The target was a type II toxin-antitoxin system HicB family antitoxin from Desulfovibrio.

Target sequence: MRFPVVIHTDNNVDFGIFLPDIPGVFSGGHSIEECLANVQEAVEMVCEAKGLKELPEPSPLAEVLASDGAKDGWVMMADIDTGFLNNRVVRISLSVPEYLLPRIDKRAHQAGMTRSAYMVQAALA

Starting minibinder sequence: MSSSREAYRRDLRKFYRLVALLFRELRRVARAYGPGSPEAKRLRAQIVDFILEEREEIRRKYRRR

The two are predicted to dock like this:
Amino acid sequence: MRFPVVIHTDNNVDFGIFLPDIPGVFSGGHSIEECLANVQEAVEMVCEAKGLKELPEPSPLAEVLASDGAKDGWVMMADIDTGFLNNRVVRISLSVPEYLLPRIDKRAHQAGMTRSAYMVQAALA
Amino acid sequence: MSSSREAYRRDLRKFYRLVALLFRELRRVARAYGPGSPEAKRLRAQIVDFILEEREEIRRKYRRR
């Protein structure tokens, strides 16, 4: 989904981004690029903290451009991946060398995780 | 420009600077322990709590206008 974001800076060194449509979503950085790179994580963190199961409809760009929140800043569009809101679990079948399975299970146990949770974490690291 | 507006801008600048530092720390922790690790999850929760509280404090401080 594409959301308007508002970018602020007072000194062209410290930059901030917020999403008008999702209260509490803020990102920061020493460049606009750094702020934008942090936006996805910021959205996910706020959704997790507030227990949001869906995102609101994005405001029209023209509405955000006219808003008080956009004063002294600029507005861009950010693409937000909504895949993280899907809690549906799928079953998969894997072929694993037999001798590796106890090693995987040992590492999962040491991390306090199930085999599947550990494998997902390790693959995404 | 009023001194209240200058103070507000300074507070926002400090806020965004700290948010940037917190995201850099989260990336470091996620690389070291994994993005789904208990360490990264705890830090995420702490960052969100800080951001929401600090943003509300700034809003409260300057809302009188």

All structures and binding effects described here, however plausible, were computed rather than measured.

The first step introduced Y16D and R55L into the starting design, which served as the initial reference. Carrying both, the binder was predicted to attach far less firmly. Binder Y16, on helix 1, had rested against target G16 and F26, and R55, on helix 2, had also met F26. The variant could not be placed reliably on the target. A short, charged aspartate probably suited this nonpolar patch poorly, although the effects of the two mutations were not separated.

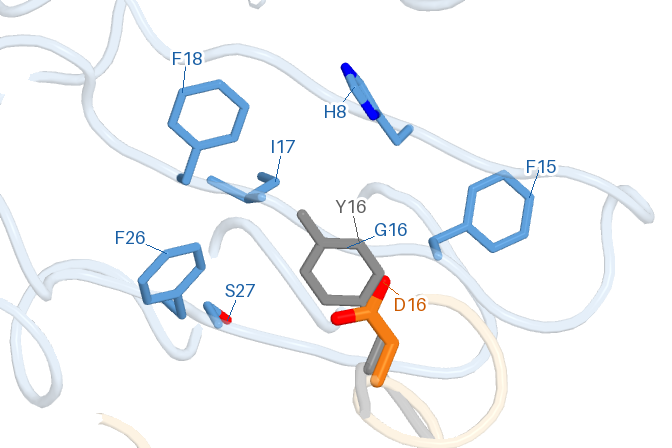
Y16D overlaid on the reference pose, with the old side chain in gray, the new one in orange, and target residues including G16 and F26 in blue. The close-ups each come from a single predicted structure, whose polar contacts are dashed; the text counts only contacts that most of the models share.

The next step paired R13K with P35E, and the predicted result was a loss of binding. On helix 1, R13 had lain against target D10 and D14, forming a salt bridge with D10, while P35, in the binder's loop, had touched target L124 and A125. Lysine preserved the positive charge, whereas glutamate replaced a rigid, nonpolar residue. Without a dependable model of the complex, neither could be singled out.

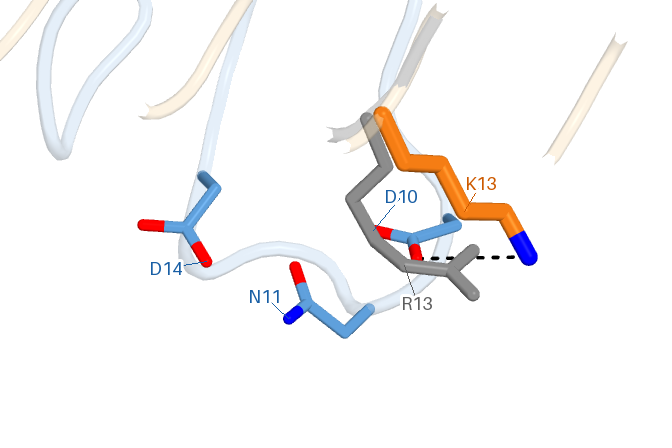
R13K beside target D10, N11 and D14.

Much weaker binding was computed for R27F with R55Y. In the reference, R27 on helix 1 had donated a hydrogen bond to target N38, and binder R55 had leaned on target F26. A phenylalanine side chain cannot make that bond, which may have contributed, but the variant's position was uncertain and the tyrosine may also have been responsible.

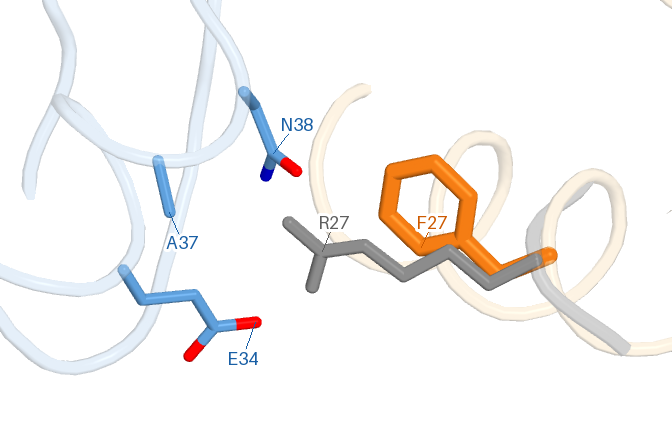
R27F overlaid on the reference pose, near target E34, A37 and N38.

Under R44M, binding was predicted to be worse. This helix 2 arginine had served a double purpose, pairing with target E41 while lying against target M45. No trustworthy placement emerged for the variant, but since methionine offers a long nonpolar chain without a charge, loss of the salt bridge was a likely cause.

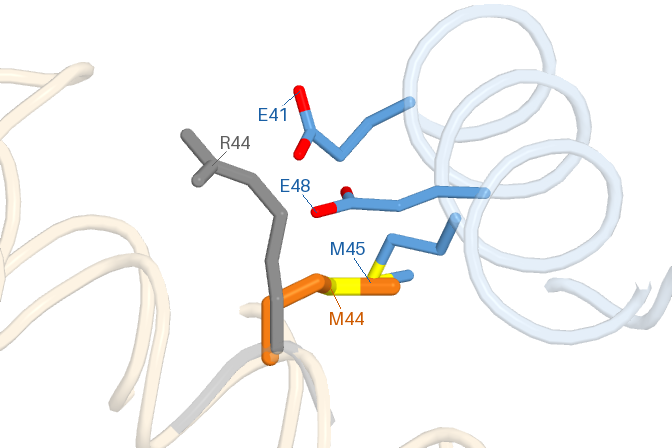
R44M on the reference pose, with target E41, M45 and E48.

With G36A and R44S together, the binder was expected to hold the target far less firmly. Its loop residue G36 had only grazed target Q121, and the new contacts could not be established. Serine lacked both the charge and the reach of R44, while alanine may have restricted the loop's backbone. Either could have deepened the loss.

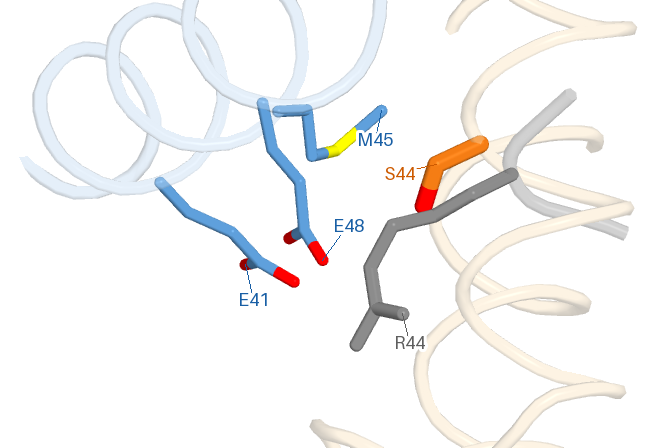
R44S near target E41, M45 and E48.

The prediction for V19A was a loss of binding. The valine, on helix 1, had sat against target S27. The alanine variant had no well-defined pose, but trimming the side chain to a methyl group plausibly left too little bulk to maintain that contact.

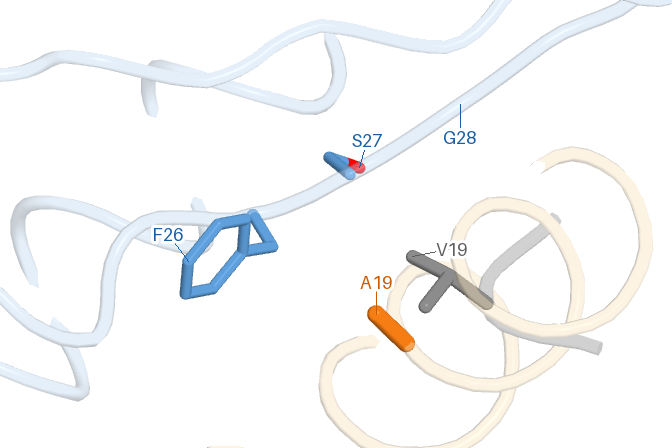
V19A with target F26, S27 and G28.

For Y16S combined with R17K, the calculation gave weaker binding. Binder Y16 had covered target G16 and F26, whereas its neighbour R17 had scarcely reached target D14. Removal of the ring was the more drastic chemical change, though this pair, which yielded no reliable complex, could not establish its role.

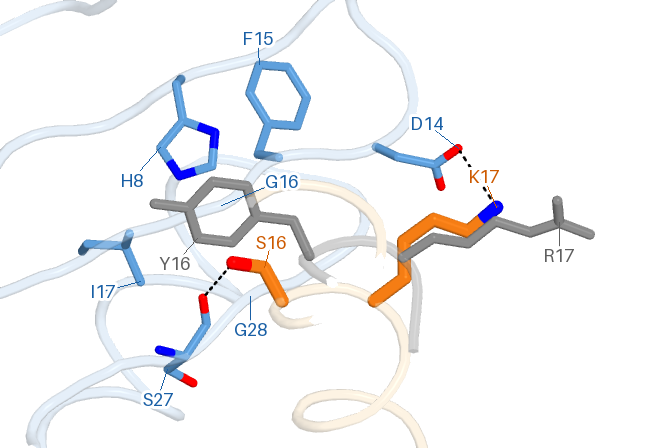
Y16S and R17K among target residues including H8, D14, G16 and S27.

Under Y16S alone, predicted binding was also worse, so R17K was not needed to produce a loss. The binder's placement again remained unresolved. Together with the earlier aspartate variant, this suggested that position 16 needed a broad side chain, able to lie over target G16, where the backbone has no side chain to shield it, and to reach target F26.

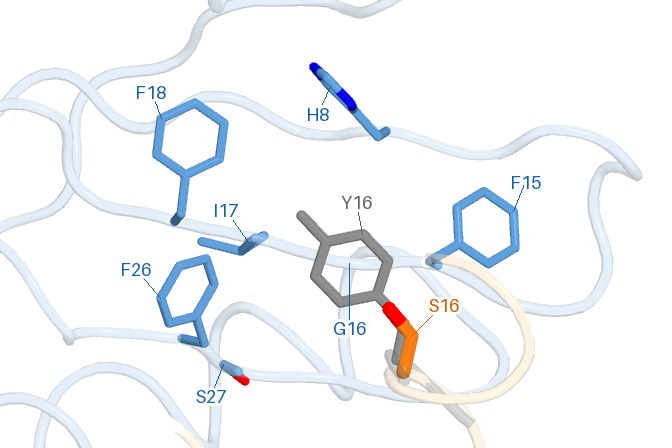
Y16S on the reference pose, with target residues including G16, I17 and F26.

Carrying R44I, the binder was predicted to attach less firmly. Isoleucine could in principle have met target M45, but could not replace the salt bridge to target E41, and its actual contacts were uncertain. As with methionine, nonpolar bulk appeared insufficient at this position.

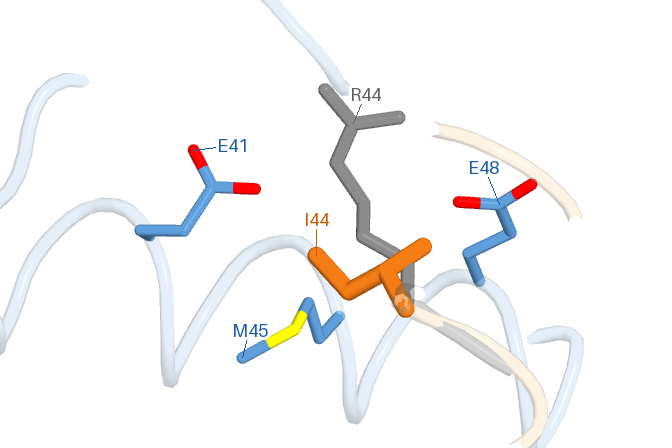
R44I on the reference pose, beside target E41, M45 and E48.

For F23M, the computed outcome was a loss of binding. The helix 1 phenylalanine had nestled among N38, E41, A42 and M45 on a target helix. No convincing pose was found for the variant, but a slender, flexible methionine presumably filled that site less well than a rigid ring.

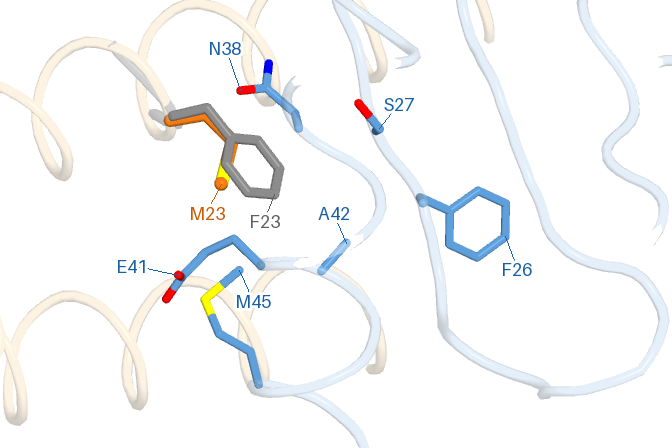
F23M on the reference pose, among target N38, E41, A42 and M45.

Weaker binding was computed for Y16F with A20Y. Binder A20, on helix 1, had fitted closely against target G28 and G29. Phenylalanine at position 16 retained the ring that had met target G16 and F26, so crowding by the new tyrosine seemed the likelier explanation. With the complex poorly defined, however, a role for the lost Y16 hydroxyl could not be excluded. The starting design remained the reference.

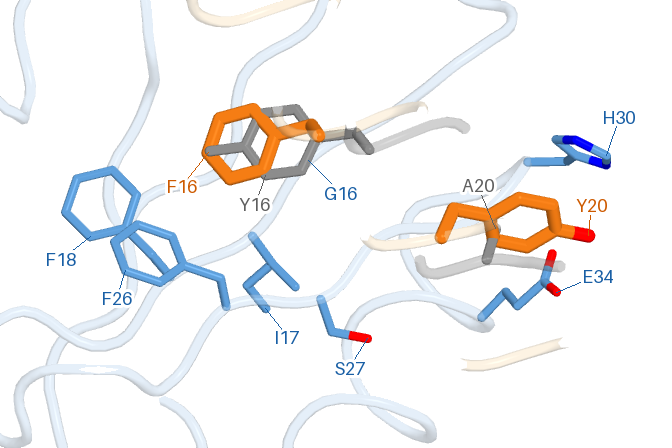
Y16F and A20Y with target residues including G16, F26, S27 and H30.

Under R13F, binding was predicted to be far better. The arginine had contacted target D10 and D14, whereas the phenylalanine lay along H8, T9 and D10 of a target strand. The salt bridge to D10 disappeared, as did one between binder R9 and target D72, while binder V48 gained contact with target V46. Covering the strand with a flat ring was apparently worth more than pairing with its acidic residue. The R13F design became the reference.

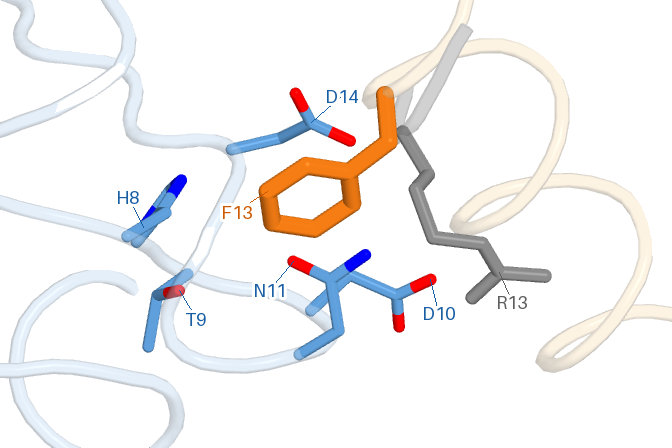
R13F with target H8, T9, D10, N11 and D14.

With I51L and R55E added, the binder was expected to attach more firmly. Both helix 2 positions touched target F26 before and after the change, and the differences in contacts arose on helix 1. Binder F13 reached target F15, and binder Y16 engaged target I17 and renewed its contact with F26. Meanwhile, binder R24 lost its hydrogen bond to target H30 and its salt bridge to E34, and binder L26 left target E41. The pair may have seated the aromatic rings better against the target's strands, although neither mutation could be credited alone. Both were carried forward into the new reference.

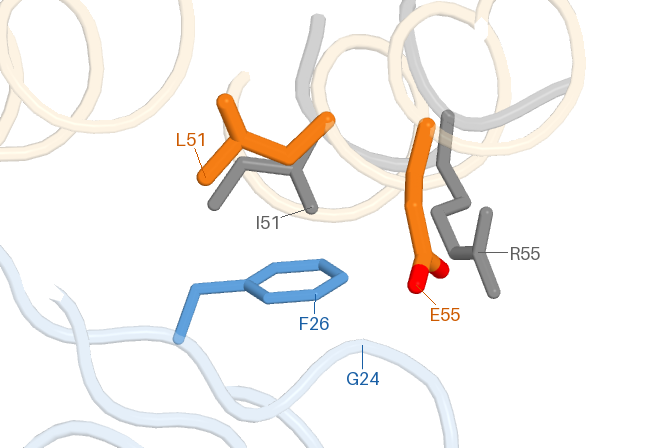
I51L and R55E near target G24 and F26.

The prediction for L12Q was essentially no change in binding. On helix 1, leucine had rested on target H8, which glutamine only brushed, and binder R5 no longer lay against target K71. These contacts seemed to contribute little here, and the reference kept L12.

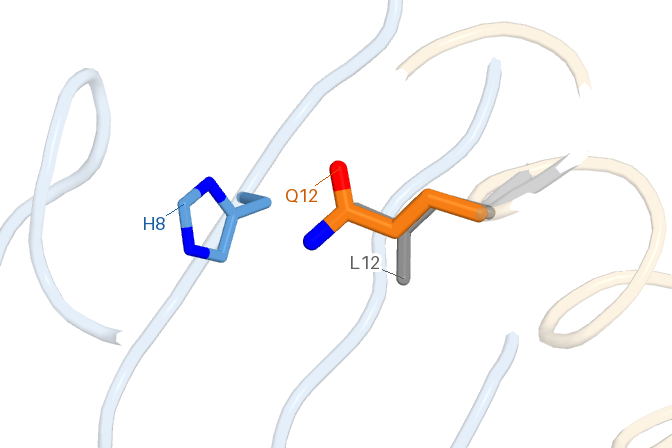
L12Q beside target H8.

Much weaker binding was computed for R5Y with V19L. Early in helix 1, R5 had lain against target K71, hydrogen-bonded to its backbone and formed a salt bridge with target D72. Tyrosine touched both residues and hydrogen-bonded to D72, but lost the backbone bond and the charge pairing. Leucine at position 19 kept the valine's contacts with target F26 and S27. Elsewhere, binder R17, A20 and F23 gained contacts with target D10, G29 and S27, respectively, while binder F13 lost target F15, Y16 lost target I17, and D49 lost its salt bridge to target K50. The missing charge or the bulkier leucine may have shifted the interface, and neither mutation was kept.

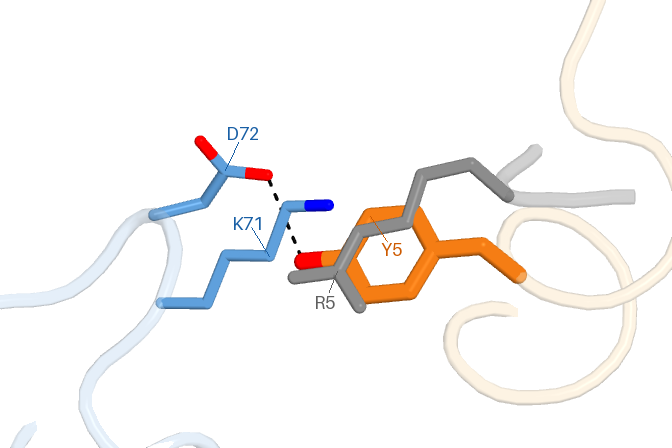
R5Y with target K71 and D72.

Under K41L, modelled binding was worse. The helix 2 lysine had made only glancing contact with target E48, and leucine found no lasting partner. Binder R24 recovered its interactions with target H30 and E34, but binder R5, Y16 and V19 lost packing against target K71, I17 and F26, respectively. The local contacts did not explain the result, although a longer-range attraction between lysine and glutamate may have mattered. The reference retained K41.

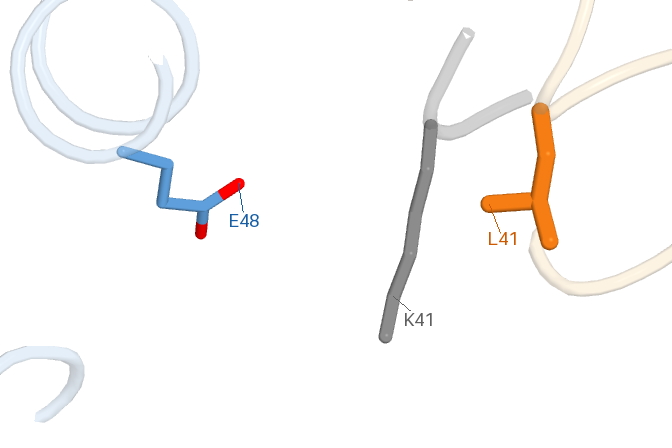
K41L near target E48.

Carrying V48W, the binder was predicted to attach far less firmly. The helix 2 valine had fitted against target M45, V46 and A49, and tryptophan extended this footprint to target G24 and K50. Binder R24 regained its salt bridge to target E34, while binder R5 lost packing against target K71. Binder Y16 left target I17 and F26, instead touching and hydrogen-bonding to target H8. The large ring probably disturbed the fit across the interface, so that wider local contact came at the expense of packing elsewhere. The mutation was discarded.

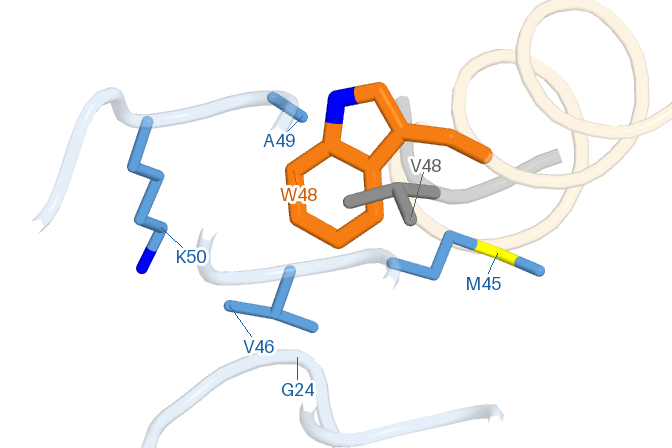
V48W among target G24, M45, V46, A49 and K50.

The best design overall therefore carried R13F, I51L and R55E. Its interface was modelled with confidence, and it was predicted to bind far better than the starting design.

Final sequence: MSSSREAYRRDLFKFYRLVALLFRELRRVARAYGPGSPEAKRLRAQIVDFLLEEEEEIRRKYRRR

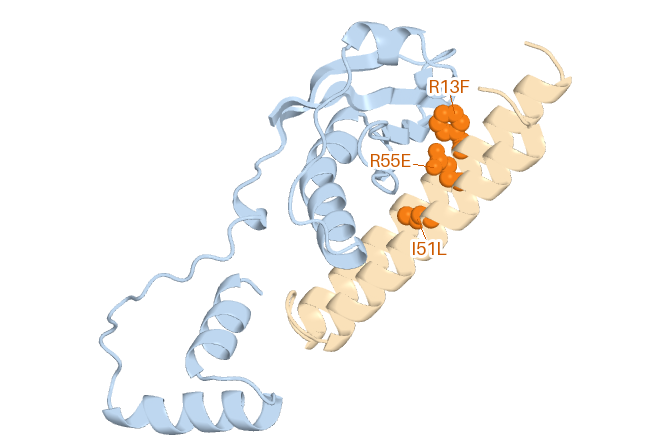
The final complex, with the target in pale blue, the binder in pale orange, and the side chains that differ from the start as orange spheres.

Taken together, the predictions favored a binder that presented aromatic rings along helix 1. F13 covered the target's H8, T9, D10, D14 and F15, Y16 lay over its G16, I17, F26 and G28, and F23 met its N38, E41, A42 and M45. Between these rings, the preferred design kept a medium-sized V19 and a small A20 against the target strand running from F26 to G28. Target F26 was also contacted by binder F15, L51 and E55, the last two favored as a pair. On helix 2, a compact nonpolar V48 suited target M45, V46 and A49, and positive side chains were preferred at positions 41 and 44, with R44 pairing with target E48 in the final model. Binder R5, R17, R27 and D49 formed salt bridges with target D72, D14, E41 and K50, respectively, though their individual value was not isolated, and position 12 tolerated a polar replacement.

The predictions disfavored removing the rings at binder positions 16 and 23, shrinking V19, neutralizing K41 or R44, and placing tryptophan at position 48. Larger residues at positions 19 and 20 also fared poorly, but were tested only alongside other mutations. Added bulk appeared to help where it covered available target surface, as at position 13, and to hurt where it displaced existing packing.